Student: The target is a YlbF family regulator from an Oscillospiraceae bacterium, possibly just one domain of it, with this sequence: MVVDWRNYIGGNKMRNTIIEKAQELGSLIAESPEKERLVNAGDAMNNDEEATTLLRTYNENRKTATENLRGKEPTKEELEEYRNYVQAEFNKIAGNKLIAEYIEASKEFDLLVNQVNAVLSYFITGEEQASAEGGCSGNCSSCSSCH

The starting design is a 94-residue minibinder: SDDRDELLALFADLQELIELLERAKRRRDDDDDIRDLLRRIRIAFNRLIDAYARYEDRHEGDGRRGVDDLALQIRFSRVELEAADVLRYYDYDN

How does it sit on the target?

Tutor: It binds through its second and third helices. On helix 2, F45 rests against the target's L69 and L79. On helix 3, I74 and L81 cover a largely hydrophobic surface around the target's F90, while S77 hydrogen-bonds to the target's Y58. Salt bridges flank these contacts. All structures and changes in binding here are computed, and none is measured.

Student: Would F45V, on helix 2, outcompete the starting design?

Tutor: No, it is predicted to lose heavily. The phenylalanine reaches the target's L69 and L79, and with valine no reliable binding pose emerges. A short, branched side chain probably cannot span that gap, which suggests the ring is an anchor.

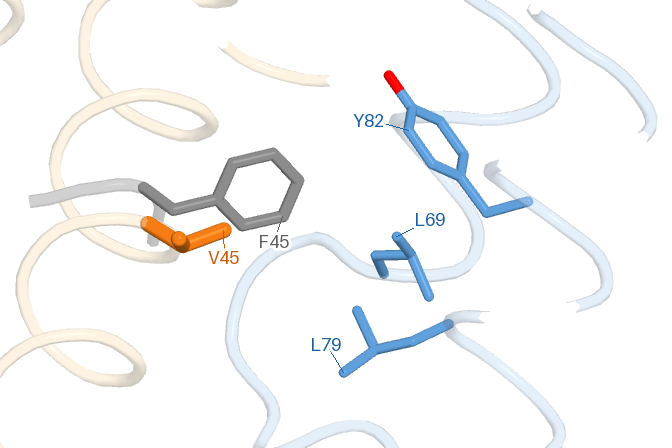
F45V near the target's L69, L79 and Y82, with the old side chain gray, the new one orange and target residues blue. Each close-up shows one of several predicted models, with close polar atoms joined by dashes; the discussion ignores those that don't recur across predictions.

Student: Does binding go down with L70Y, on helix 3?

Tutor: No, predicted binding goes up. Leucine lies against the target's T52, L55 and R56, and tyrosine keeps T52 and L55. The binder shifts, and its D57 gains a salt bridge to the target's K63. The broader ring may suit this partly polar patch, or the new seating may be what helps. This becomes the best design so far.

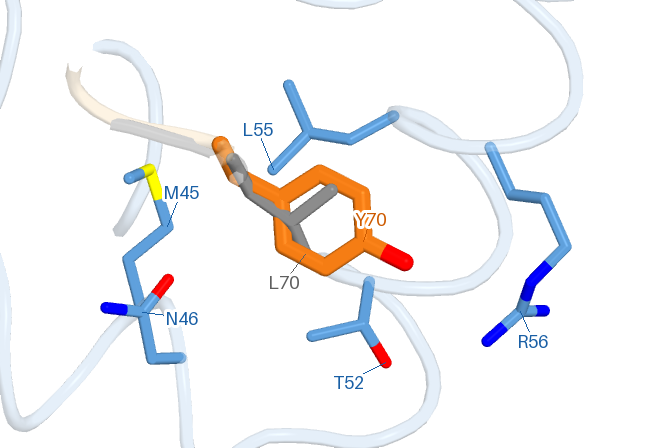
L70Y with the target's M45, N46, T52, L55 and R56.

Student: Is a candidate with E60R, Y70F and E80R better, worse or tied?

Tutor: Far worse in the prediction, with no dependable pose. Before the swaps, the binder's E60 in a loop and E80 on helix 3 pair with the target's K63 and R62, respectively. Arginines would turn both attractions into repulsions, a plausible cause. But Y70F also removes a hydroxyl, so no single swap can be blamed.

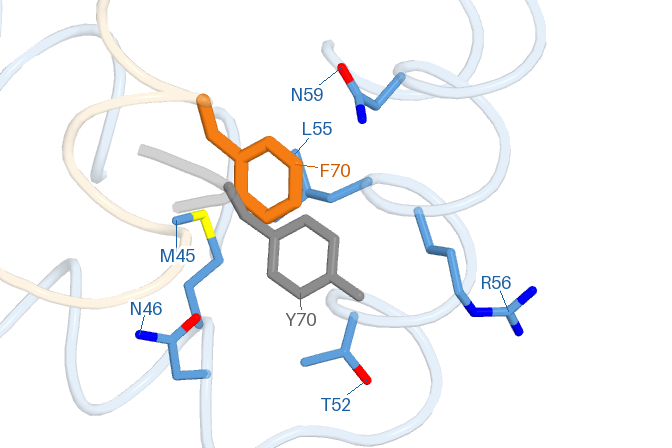
Y70F with the target's M45, N46, T52, L55, R56 and N59.

Student: Would N46F, on helix 2, beat the best design so far?

Tutor: Plausibly not; the two are modelled as evenly matched. Asparagine only grazes the target, whereas phenylalanine settles against its L69 and P74. The pose moves, and the target's R70 trades the binder's D57 for D50, while the binder's E80 loses its salt bridge to the target's R62. Gains and losses seem to cancel, and asparagine stays.

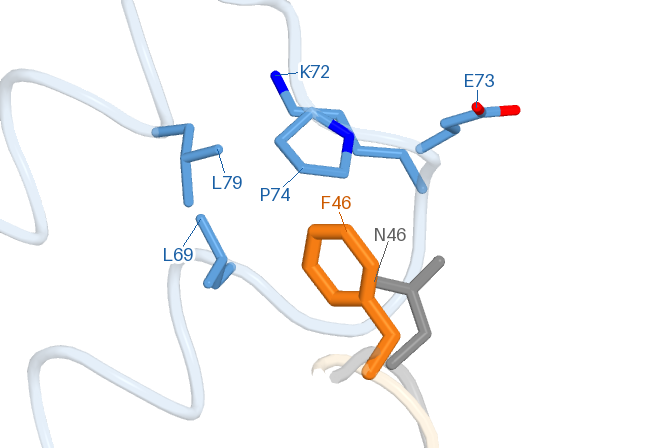
N46F with the target's L69, K72, E73, P74 and L79.

Student: Does A71E, on helix 3, weaken binding?

Tutor: No, it is expected to strengthen it. Alanine simply touches the target's Y102. Glutamate keeps that contact and hydrogen-bonds to both Y102 and the target's N46. Its length and carboxylate probably let it use polar partners that a methyl group cannot, although hydrogen bonds to the target's N59 also rearrange. The swap is carried forward.

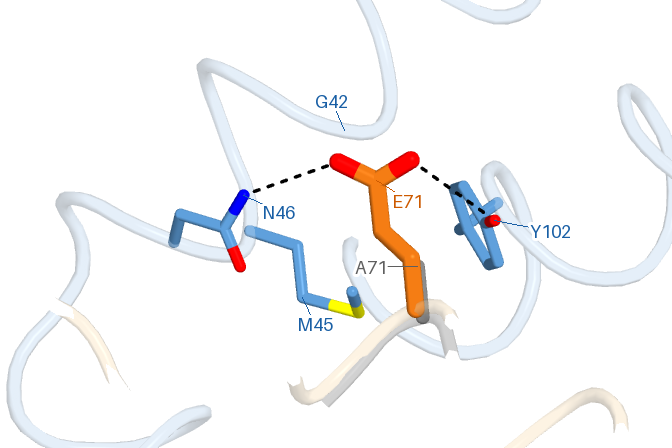
A71E with the target's G42, M45, N46 and Y102.

Student: How would you tag E56D, on helix 2: better, worse or tie?

Tutor: Worse, by prediction. Both acids form a salt bridge with the target's R62, so the contacts do not explain the loss. Aspartate is shorter and less comfortable in a helix, which might matter. Glutamate stays.

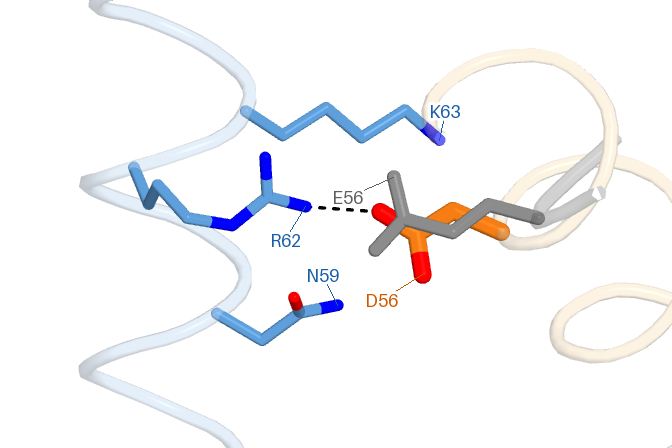
E56D with the target's N59, R62 and K63.

Student: Would L81Q, on helix 3, outcompete the best design so far?

Tutor: No, it would be expected to lose. Leucine fits against the target's V86, Q87 and F90. Glutamine hardly reaches them, and the binder shifts. A polar amide is probably a poor match for this greasy surface, so leucine remains.

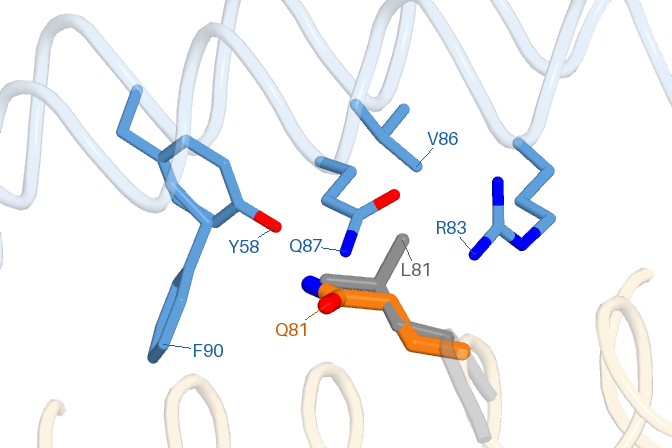
L81Q with the target's Y58, R83, V86, Q87 and F90.

Student: Does binding drop after R64G, in the loop before helix 3?

Tutor: No, the prediction stays level. Neither arginine nor glycine makes lasting contact with the target, so there is apparently little to lose. The swap is not kept.

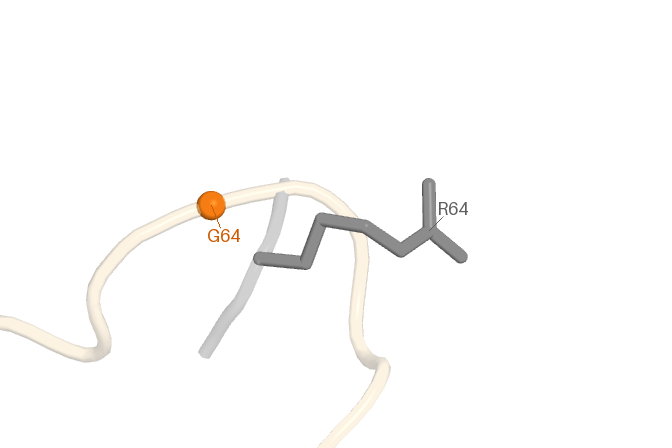
R64G, with no target residue close enough to be drawn.

Student: Better, worse or tie for Y70A, S77A and R88I, all on helix 3?

Tutor: Predicted to be much worse, and the candidate finds no convincing pose. In the best design so far, Y70 lies on the target's T52, L55 and R56 and hydrogen-bonds to R56, while S77 hydrogen-bonds to the target's Y58. Alanines can make neither bond and offer less surface. The binder's R88 also rests on the target's E80, though close to the like-charged R83. Any of these changes could contribute.

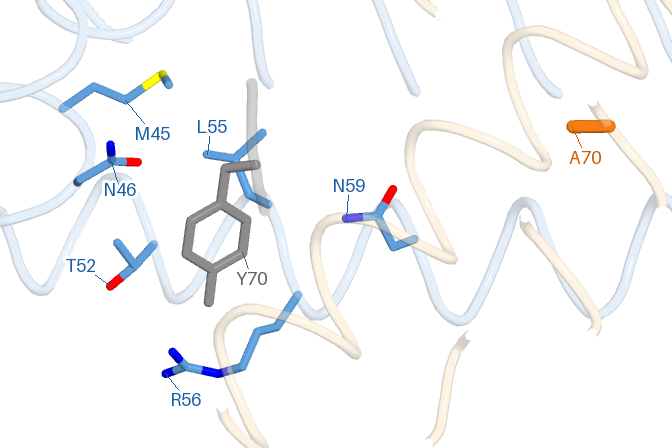
Y70A, with the variant laid onto the earlier design's pose, beside the target's M45, N46, T52, L55, R56 and N59.

Student: Would a candidate with E19R, N46L and R78M outdo the best design so far?

Tutor: Yes, the predictions say it would. On helix 3, R78 gives up a hydrogen bond to the target's S106 and a salt bridge to D110, and methionine instead nestles against I103, S106 and K107. On helix 2, leucine makes fuller contact with the target's P74 than asparagine does. On helix 1, R19 merely brushes the target's N114. The binder's F45 and I49 also gain contact with the target's Y82. Better nonpolar packing may outweigh the lost charge pair, but the credit belongs to the group, and all three are carried forward.

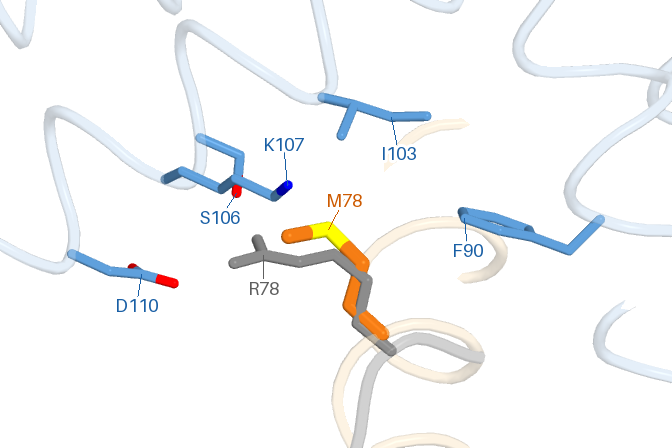
R78M with the target's F90, I103, S106, K107 and D110.

Student: Does binding fall with I74T, on helix 3?

Tutor: No, computed binding holds about level. Isoleucine touches the target's M45, L55, F90 and Y102, while threonine keeps only Y102. The binder's R75 also loses its salt bridge to the target's D110, and its Y92 gains contact with the target's L79. The contacts do not readily explain the tie. Isoleucine stays.

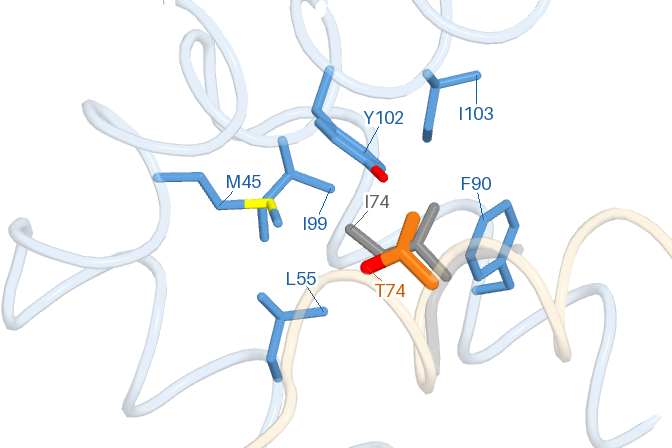
I74T with the target's M45, L55, F90, I99, Y102 and I103.

Student: Which tag fits E16T, S77N and D85W together: better, worse or tie?

Tutor: Worse, by a large predicted margin. Position 16, on helix 1, has no lasting target contact either way. On helix 3, asparagine preserves serine's contacts with the target's Y58 and F90, though it is bulkier. Tryptophan replaces the salt bridge to the target's R83 with a hydrogen bond to Q87, and the binder's F45 slips off the target's L69. Losing the charge pair or crowding the interface could be responsible, but neither is isolated.

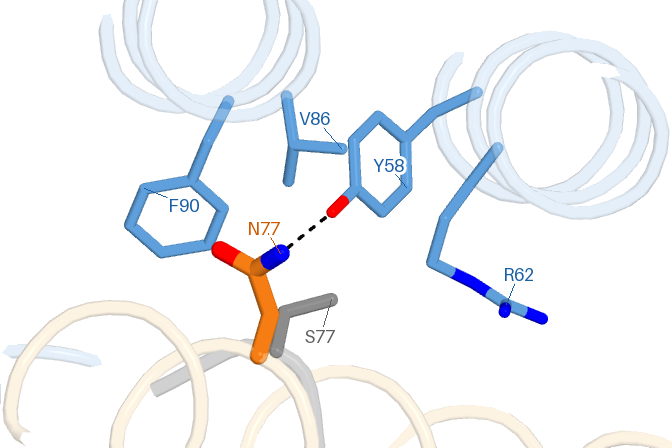
S77N with the target's Y58, R62, V86 and F90.

Student: Would a candidate with R26A, R65Y and Y92F outcompete the best design so far?

Tutor: Plausibly not; they look about equal in the prediction. Position 26, on helix 1, stays clear of the target. In the loops, Y65 now reaches the target's R56 and F92 its L79, where the old residues have no steady partners. The binder's R75 loses its salt bridge to the target's D110, perhaps offsetting those additions. None is kept.

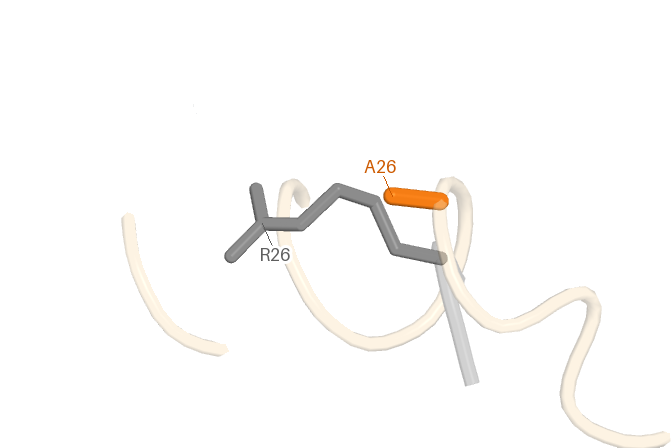
R26A, with no target residue near enough to be drawn.

Student: Does binding go down with L46F, V67A and Y70N?

Tutor: Yes, it is predicted to go down. On helix 3, asparagine keeps contact with the target's L55 but lacks tyrosine's hold on T52 and R56. N70 and the backbone of A67 both hydrogen-bond to the target's N46. On helix 2, F46 touches the target's P74 as leucine does, but the neighboring F45 loses the target's L69 and Y82. The new hydrogen bonds apparently cannot repay the lost packing, though the swaps cannot be judged separately.

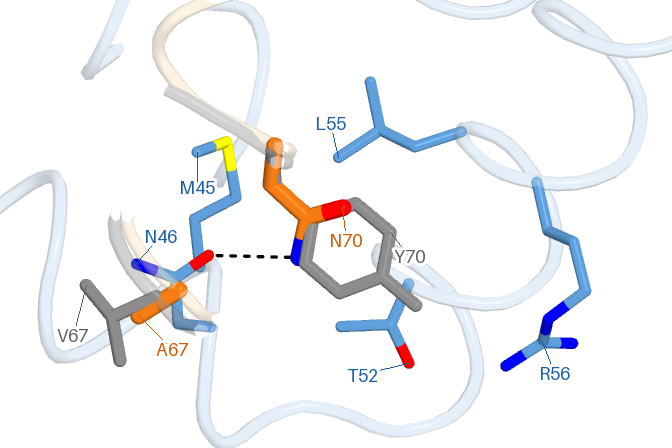
Y70N and V67A with the target's M45, N46, T52, L55 and R56.

Student: Better, worse or tie for the loop swap R65Y alone?

Tutor: A predicted tie. Here neither residue holds on to the target, so the earlier tyrosine contact with the target's R56 looks unreliable. The binder's R75 again loses its salt bridge to the target's D110, with no evident cost. Arginine stays.

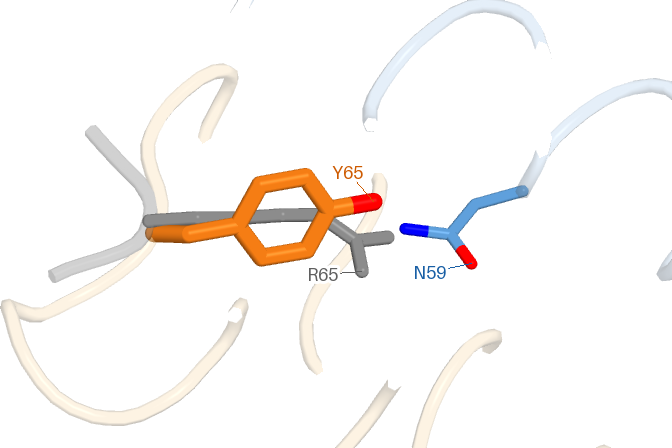
R65Y with the target's N59.

Student: Which design comes out best overall?

Tutor: The one carrying L70Y, A71E, E19R, N46L and R78M. It is predicted to bind far better than the start, with a confidently modelled interface. Its sequence is: SDDRDELLALFADLQELIRLLERAKRRRDDDDDIRDLLRRIRIAFLRLIDAYARYEDRHEGDGRRGVDDYELQIRFSMVELEAADVLRYYDYDN

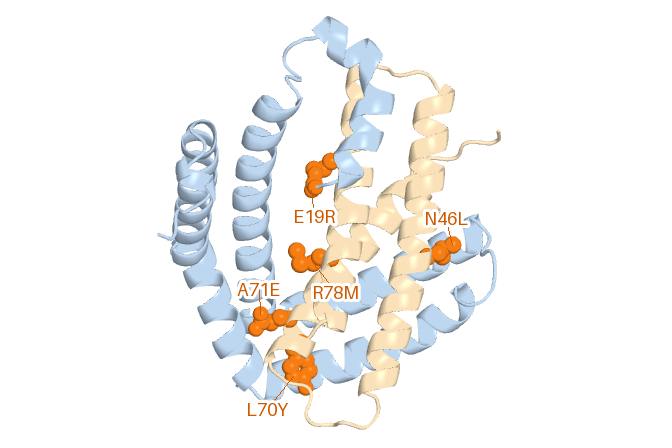
The final complex, with the target pale blue, the binder pale orange and side chains that differ from the start as orange spheres.

Student: So what does this target want from a binder?

Tutor: The predictions favor a large hydrophobic residue at binder position 45, against the target's L69, L79 and Y82, and leucine at 81, against V86 and F90. They favor tyrosine at 70 beside the target's L55 and R56, glutamate at 71 for its N46 and Y102, and glutamate over aspartate at 56 for R62. Leucine at 46 and methionine at 78 are supported only jointly, together with arginine at 19. Serine at 77 and acids at 60, 80 and 85 seem worth keeping, though that evidence also comes from grouped swaps.

They argue against shrinking binder residue 45 or making 81 polar, and more tentatively against placing positive charges opposite the target's R62 and K63. Position 74 tolerates threonine, and the swaps at loop positions 64 and 65 bring no predicted gain.